Designing a nanobody against the copper resistance protein CopC

The starting design was a 118-residue nanobody (VHH), modelled against CopC from Sphingomonadaceae. All structures and effects described here came from computer prediction of the interface, with nothing measured.

Target sequence: MGKVTTIKLQFSEKLIAATVRADLVMTGMPGMTDHPPMKIAIGSALGKDGKSMTLIPKRALAPGTYRVTWSAAGADTHRKGSDFAFTVK

Starting design: EVQLVESGGGLVQPGGSLRLSCAASGYTGDFYFMGWYRQAPGKGREFVAAILSGSVTAYADSVKGRFTISRDNSKNTVYLQMNSLRAEDTAVYYCAALPSGSTIRAYWGQGTQVTVSS

Predicted complex (target, then binder):
């Protein structure tokens, strides 16, 4: 597959930009997927509608396993967040 | 073709120190990930430590505070300083590396033996 240079998140509701936090970690390499998380330097941008977020790694992601963790406040002012894992091939 | 060569293993008393080196040849570009794994007799290969091109490091809990990983990007070499060695650190230590860019696999060295015994 081609290079992974961005990660886009979609949300069902508008998020408050000043409250958005996101982290990307590498959790494994090909053949060895169980190592402690290693933080990947990223930039982030909230979409104009406040319902999407783009994570921009400083370098294209190498093959391996990764986890995104994010949190933000929505319109109801309650803080919410989640995480998910993905594989780059 | 990328070739990783480990060195610095040996026999050492408990409490002693060793410094492992892993030099890459056949590649002059940057490595996204360089790391150390180990395999003791009768066990699977386990993670020891890793370092990314941006200097972020990670360590297995069993070695934190005793081992330090570092790299010299000008030489495409990664090091593992092992202090306060214990018998349970006895293993073959393998270097692994992922070149930067769109590679589909890691490269592995052939391993260097570390034996800690009184």
């Amino acid at each position: 597959m081609g290079k992974v240079t961005t990660i886009k998140l979609q949300f069902s509701e508008k998020l408050i930009a000043a409250t958005v936090r996101a982290d990307l970690v590498m959790t494994g390499m090909p053949g060895m997927t169980d190592h402690p998380p290693m933080k990947i330097a990223i930039g982030s941008a909230l979409g104009k509608d406040g319902k999407s977020m783009t994570l921009i790694p400083k370098r294209a992601l190498a093959p391996g396993t990764y986890r995104v963790t994010w949190s933000a406040a929505g319109a109801d002012t309650h803080r919410k967040g989640s995480d998910f894992a993905f594989t780059v091939k | 073709e990328v070739q990783l060569v480990e060195s610095g293993g040996g026999l050492v008393q408990p409490g002693g120190s060793l410094r492992l080196s892993c030099a890459a040849s056949g590649y002059t570009g940057d490595f996204y990930f360089m790391g150390w794994y180990r395999q003791a007799p009768g066990k699977g290969r386990e993670f020891v430590a890793a370092i990314l091109s941006g200097s972020v490091t990670a360590y297995a809990d069993s070695v934190k505070g005793r081992f330090t990983i570092s790299r010299d990007n000008s030489k495409n070499t990664v090091y593992l300083q092992m202090n306060s060695l214990r018998a349970e650190d006895t293993a073959v230590y393998y270097c692994a590396a992922l070149p930067s860019g769109s590679t589909i696999r890691a490269y592995w060295g052939q391993g260097t033996q570390v034996t800690v015994s009184s």

Residues are numbered sequentially along each chain, without an antibody numbering scheme. The nanobody sat over a methionine-rich patch. Its Phe33 in CDR1 lay against target Met26, Met29, His35 and Met38, while CDR2 gathered around Met38 and CDR3 covered Met29 and Pro30. Framework residues Tyr37, Arg45, Phe47 and Trp108 extended the contact across target Met29, Met32, His35 and Pro36, and binder Asp30 formed a salt bridge with target Arg59. Each variant was built from and compared with the template, meaning the best design up to that point.

1. Phe33Ile and Leu98Tyr changed two residues resting on target Met29, with Phe33 also touching Met26, His35 and Met38, and Leu98 touching Pro30. The variant was a poorer predicted binder and was dropped. It had no reliable pose; losing a ring among the methionines or adding bulk beside them could each have been responsible.

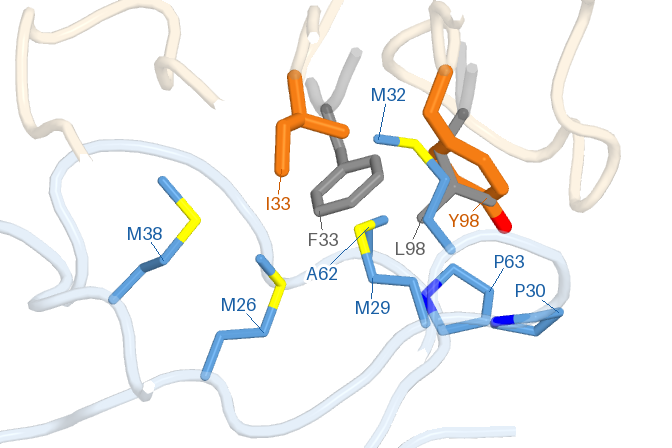
Phe33Ile and Leu98Tyr near target Met26, Met29, Pro30 and Met38, with old side chains gray, new ones orange and target residues blue. Only one of the repeated predictions is pictured each time, with dashes for its possible hydrogen bonds; the text counts only contacts that most of the models share.

2. Thr103Asn altered a CDR3 residue that only grazed target Pro63. Predicted binding was essentially unchanged, and the template stayed. Asn103 made no lasting contact, suggesting a peripheral position. Elsewhere, binder Val56 gained target Lys39 and binder Arg45 lost Met32.

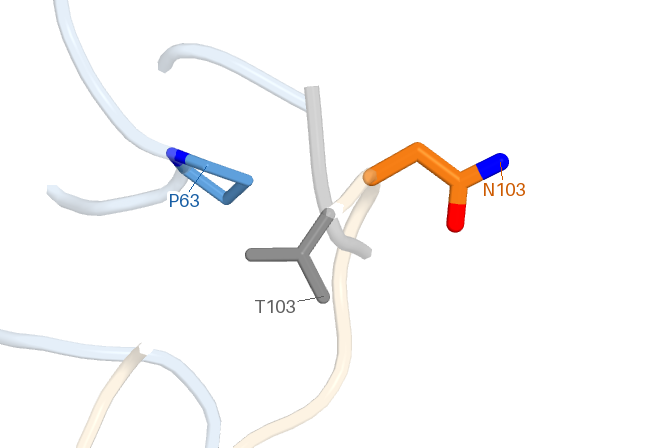
Thr103Asn beside target Pro63.

3. Leu52Asp replaced a CDR2 leucine that lay against target Met38. This gave a far poorer predicted binder, which was discarded. No dependable pose emerged, probably because a carboxylate is costly to bury against a methionine and cannot replace leucine's hydrophobic contact.

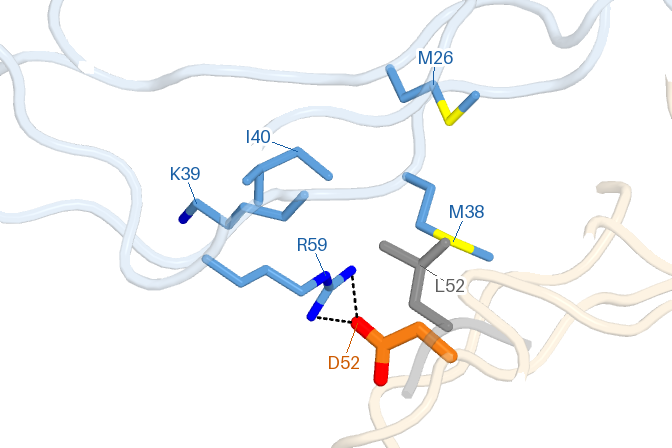
Leu52Asp near target Met26, Met38 and Ile40.

4. Arg105Tyr changed a CDR3 residue with no persistent target contact. The variant was a much poorer predicted binder and was set aside. It could not be placed with confidence, and the contacts do not explain why, although the arginine may have supported the loop's shape.

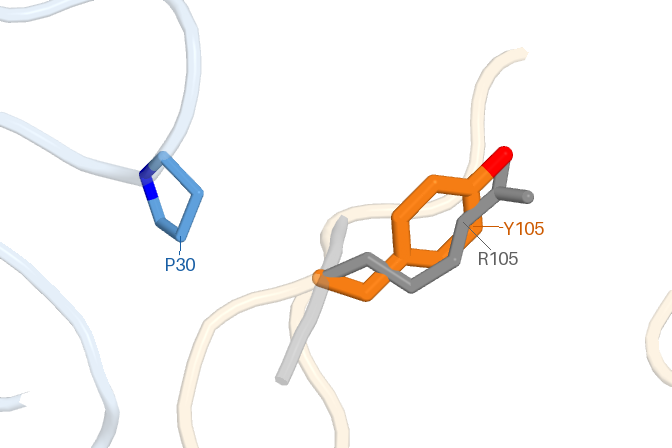
Arg105Tyr near target Pro30, with the variant laid onto the template's pose.

5. Tyr59Phe removed the hydroxyl from a CDR2 residue that brushed target Pro36. The result was a comparable predicted binder, so Tyr59 remained. Phenylalanine made the same faint contact, implying that the hydroxyl contributed little.

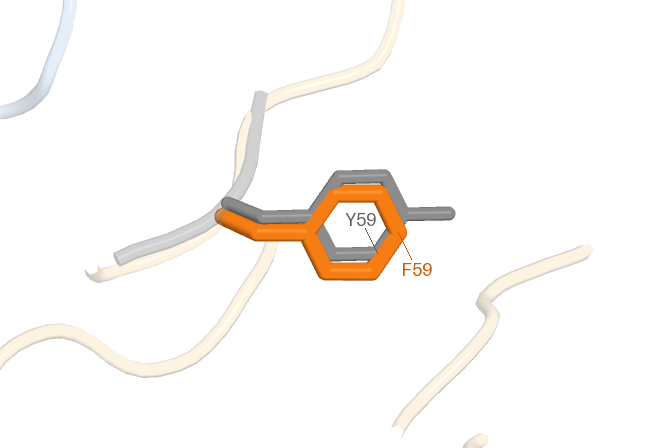
Tyr59Phe, with no target residue close enough to be drawn.

6. Ser53Tyr replaced a CDR2 serine that hydrogen-bonded to target Arg59. The variant was a better predicted binder and became the template. Tyr53 lay against Arg59 instead. An aromatic ring can cover an arginine's long side chain and interact with its positive charge, which probably outweighed the lost bond.

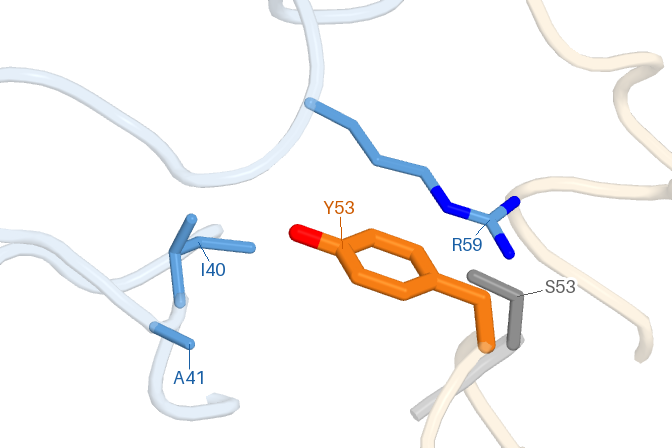
Ser53Tyr near target Ile40, Ala41 and Arg59.

7. Ile104Arg changed a CDR3 residue in marginal contact with target Pro63. A better predicted binder resulted, and Arg104 joined Tyr53 in the template. The arginine rested on Pro63 and hydrogen-bonded to the backbone of target Lys89, while binder Tyr37 gained packing and a hydrogen bond with target His35. Arginine likely suited this site because its stem could cover the proline while its tip reached a backbone oxygen.

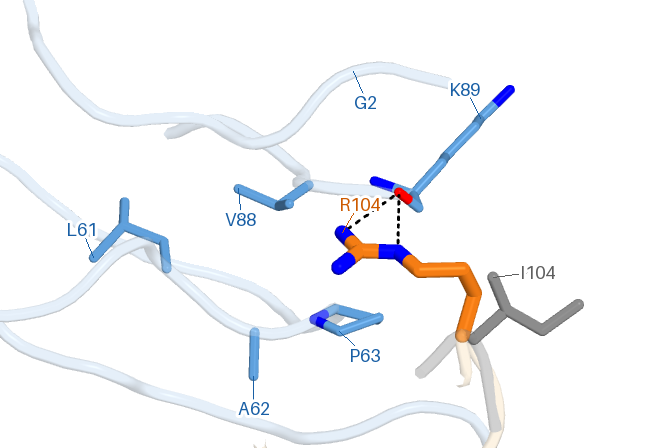
Ile104Arg near target Leu61, Pro63 and Lys89.

8. Tyr53Arg and Arg104Tyr replaced the ring on target Arg59 and the arginine spanning target Pro63 and Lys89. Together they made a far poorer predicted binder, and neither was kept. With no trustworthy pose, the causes could only be guessed: Arg53 may have repelled Arg59, and Tyr104 may have lost the backbone bond.

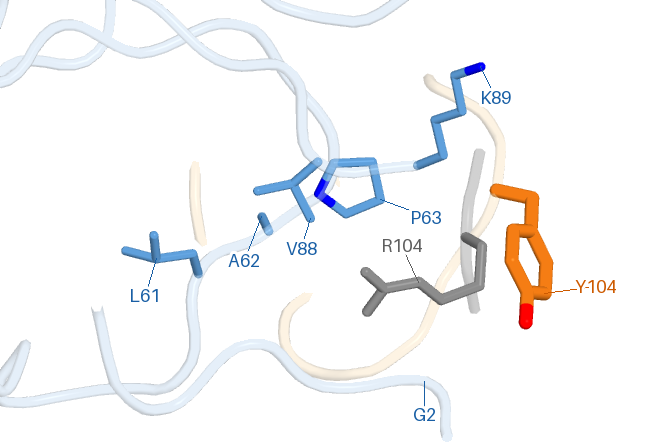
Arg104Tyr near target Ala62, Pro63 and Lys89.

9. Tyr32Ser and Leu98Met altered a CDR1 tyrosine on target Leu61 and Ala62, and the leucine on target Met29 and Pro30. The pair yielded a poorer predicted binder and was not carried forward. Ser32 scarcely reached Ala62, whereas Met98 kept the leucine's contacts and added Pro63. Binder Leu52 gained target Met26 and Ile40, and Tyr53 bonded to the target's Ala60 backbone, but binder Phe33 and Tyr37 both lost His35. Removing the ring may have let the interface shift, although neither substitution was tested alone.

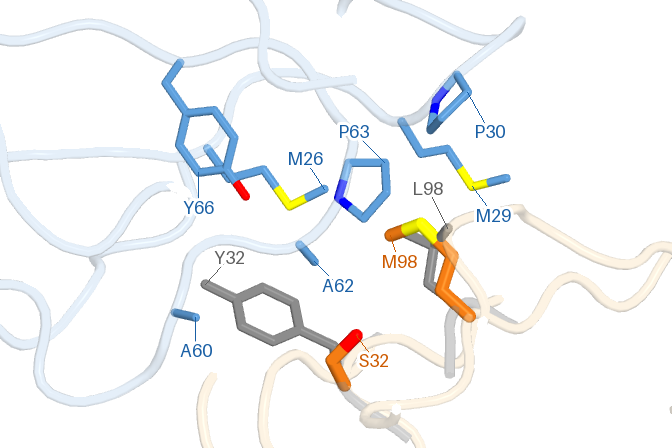
Tyr32Ser and Leu98Met near target Met29, Pro30, Ala62 and Pro63.

10. Ala58Ile and Leu98Val changed a CDR2 alanine against target Met38 and the leucine on target Met29 and Pro30. This was a much poorer predicted binder, so the template stood. No reliable pose was found. Isoleucine may have crowded Met38, but the effects of the two substitutions could not be separated.

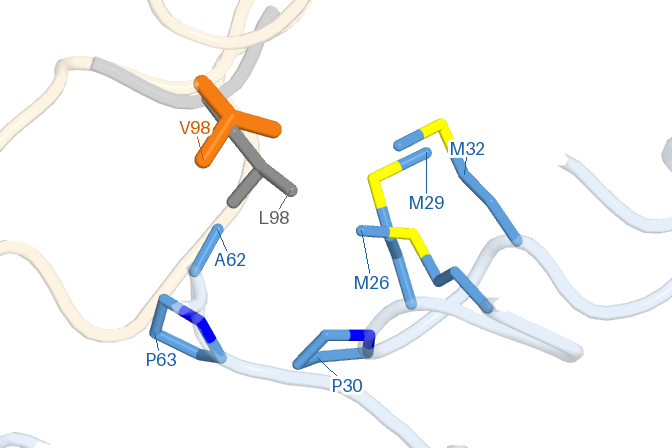
Leu98Val near target Met29, Pro30 and Pro63.

11. Ala50Lys and Ala106Pro replaced alanines touching target Met38 from CDR2 and target Met29 from CDR3, respectively. The variant was discarded as a far poorer predicted binder. Its placement was uncertain. Lysine may have forced a long, charged side chain into a tight hydrophobic space, and proline may have distorted the CDR3 backbone.

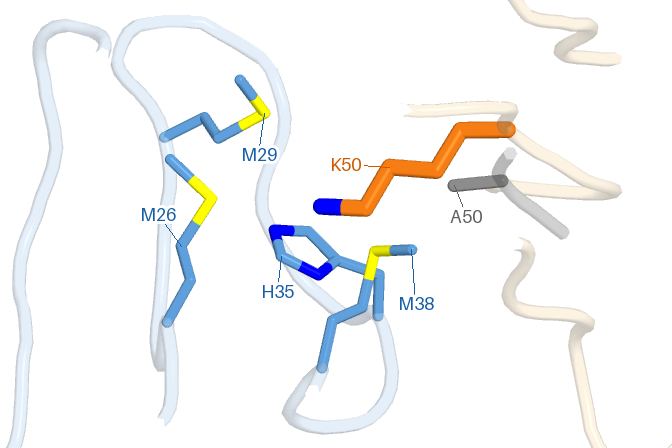
Ala50Lys near target Met26, His35 and Met38.

12. Tyr32His and Arg104Ile changed the tyrosine on target Leu61 and Ala62 and the arginine on target Pro63 and Lys89. The combination was a much poorer predicted binder and was dropped. It gave no dependable pose. Returning to isoleucine undid the gain of variant 7 by removing the hydrogen-bonding tip, it seems, and the smaller, more polar histidine may have added to the loss.

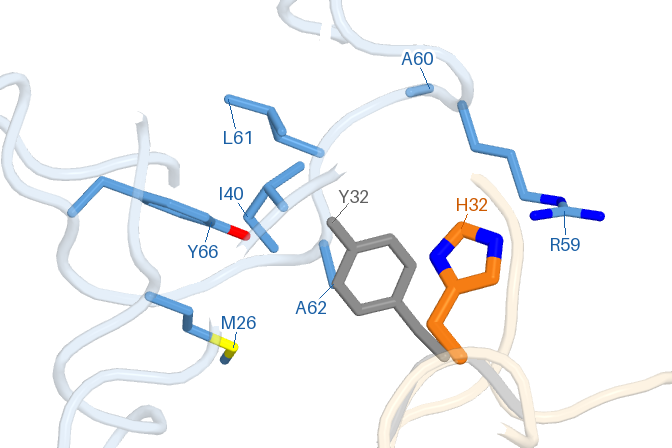
Tyr32His near target Ile40, Leu61 and Ala62.

13. Phe31His altered a CDR1 residue that only skimmed target Arg59. It made a similar predicted binder, leaving the template as it was. His31 was equally peripheral, and added contacts from binder Phe33 to target Met38 and binder Ala96 to target Met29 brought no evident benefit.

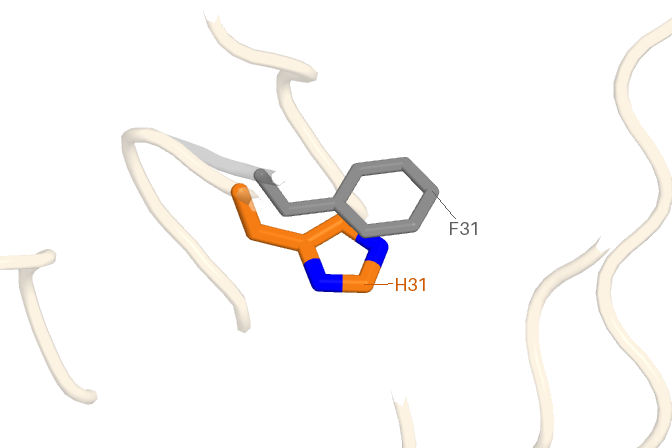
Phe31His, with no target residue near enough to be drawn.

14. Leu98Phe and Arg104Tyr put rings in place of the leucine on target Met29 and Pro30 and the arginine on target Pro63 and Lys89. The outcome was a far poorer predicted binder, which was not kept. Phe98 added Met32 and Pro63 to the leucine's contacts, while Tyr104 stayed on Pro63 without the backbone bond. Binder Tyr32, Phe33 and Ala106 gained methionine contacts, but Tyr32 lost target Leu61, Phe33 lost Met26 and Tyr37 lost Met29. The extra bulk and the missing bond may both have unsettled the fit.

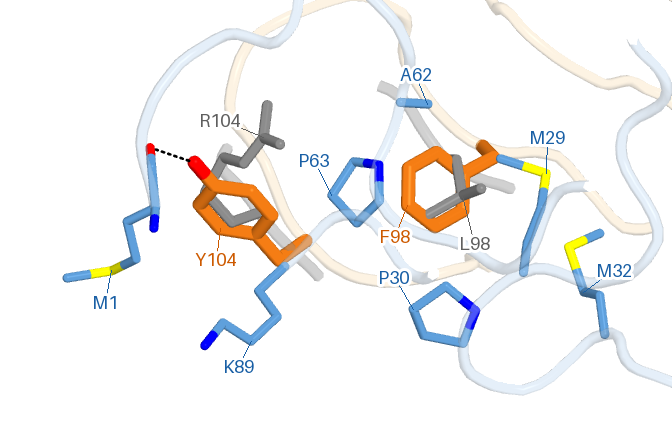
Leu98Phe and Arg104Tyr near target Met29, Met32, Pro63 and Lys89.

15. Leu98Val and Thr103Leu changed the leucine on target Met29 and Pro30 and a threonine with no stable contact. This variant was a better predicted binder, and both substitutions entered the template. Val98 touched Met29 and Pro63, binder Ala106 took over Pro30, and Arg104 gained a bond to the backbone of target Leu61. Leu103 had no lasting contact. The shorter valine may have let CDR3 settle closer, though Leu103 could have helped indirectly. Valine's presence here also pointed toward Ile58 as the likelier problem in variant 10.

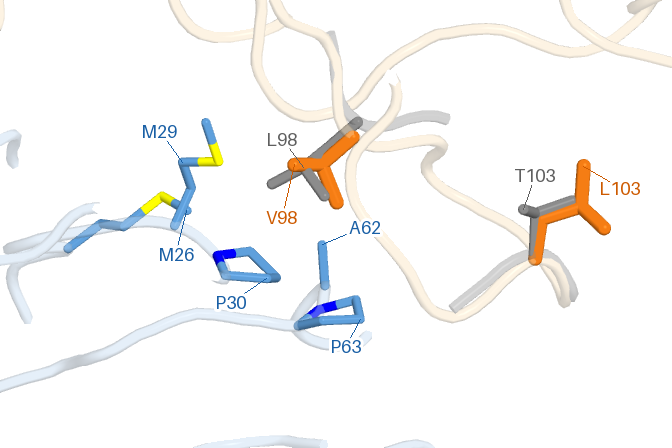
Leu98Val and Thr103Leu near target Met29, Pro30 and Pro63.

16. Arg104Phe replaced the arginine that now bonded to the backbones of target Leu61 and Lys89 and lay against Pro63 and Lys89. On its own, it produced a far poorer predicted binder, so Arg104 stayed. Phe104 touched Ala62 and Pro63 but could form neither bond. Binder Tyr32 also lost target Ile40 and Leu61, and binder Phe33 lost His35. Packing alone appeared insufficient here, consistent with the isoleucine and tyrosine variants.

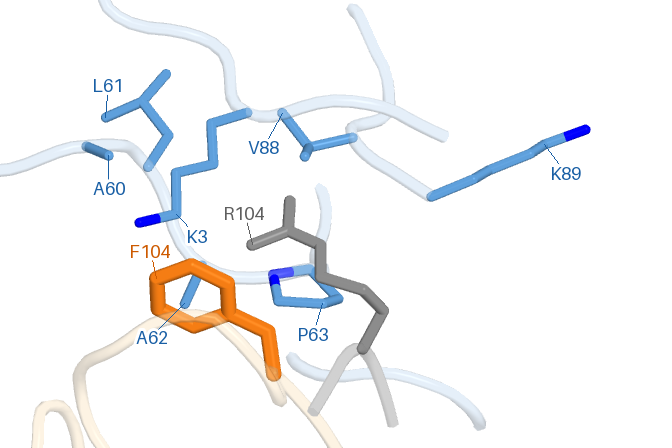
Arg104Phe near target Leu61, Ala62, Pro63 and Lys89.

17. Ile51Leu changed a CDR2 residue that lightly touched target Met38. The variant was a much poorer predicted binder and was set aside. Leu51 made no persistent contact. Binder Phe33 gained target Met38, but Val56 lost it, Tyr32 lost Leu61 and Val98 lost Pro63. So large an effect from an isomer suggests that Ile51 helped position CDR2 from within the nanobody.

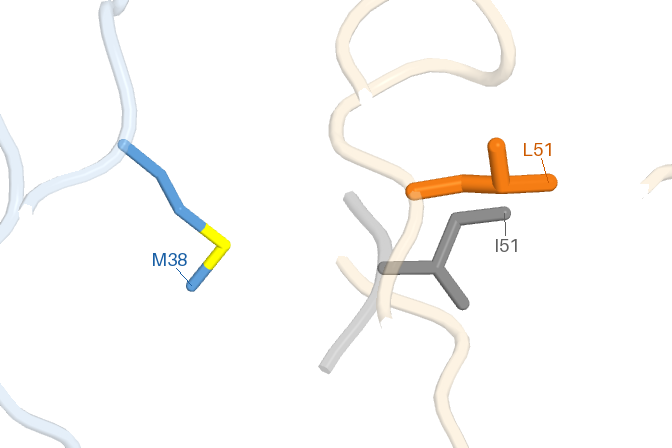
Ile51Leu beside target Met38.

The best design overall was variant 15, carrying Ser53Tyr, Leu98Val, Thr103Leu and Ile104Arg. It was a far better predicted binder than the starting design, with a confidently modelled interface.

Final design: EVQLVESGGGLVQPGGSLRLSCAASGYTGDFYFMGWYRQAPGKGREFVAAILYGSVTAYADSVKGRFTISRDNSKNTVYLQMNSLRAEDTAVYYCAAVPSGSLRRAYWGQGTQVTVSS

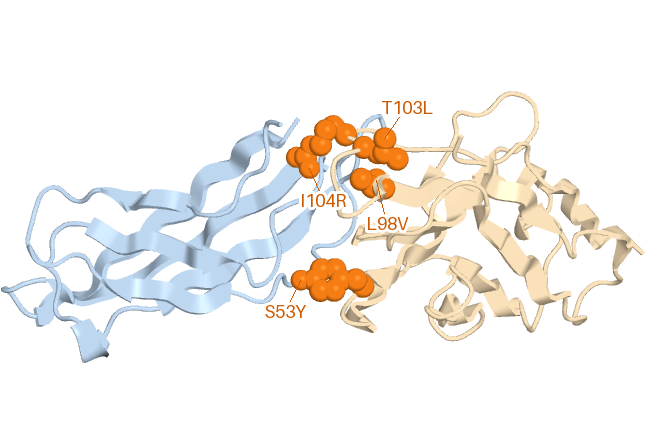
The final complex, with the target pale blue, the binder pale orange and side chains that differ from the start as orange spheres.

The predictions favored a hydrophobic centre with specific contacts around it. Binder Tyr32, Phe33, Tyr37, Phe47 and Trp108 supplied rings across the target's methionines and His35. Ala50, Leu52, Val56 and Ala58 enclosed target Met38, while compact Val98 and Ala106 covered Met29. At the edges, target Arg59 was best served by a ring at binder position 53, alongside a salt bridge from Asp30 and a hydrogen bond from Ser100. The target's Leu61, Pro63 and Lys89 called for arginine at position 104, able both to pack and to bond to backbone.

The predictions argued against a negative charge at binder position 52, a purely hydrophobic residue at 104, and the substitutions tried at Ile51 and Arg105, despite their minimal contact. Less certainly, since these changes came in pairs, they disfavored bulk at 50, 58 and 98, smaller side chains at 32 and 33, arginine at 53 and proline at 106. Binder positions 31, 59 and 103 appeared the most tolerant.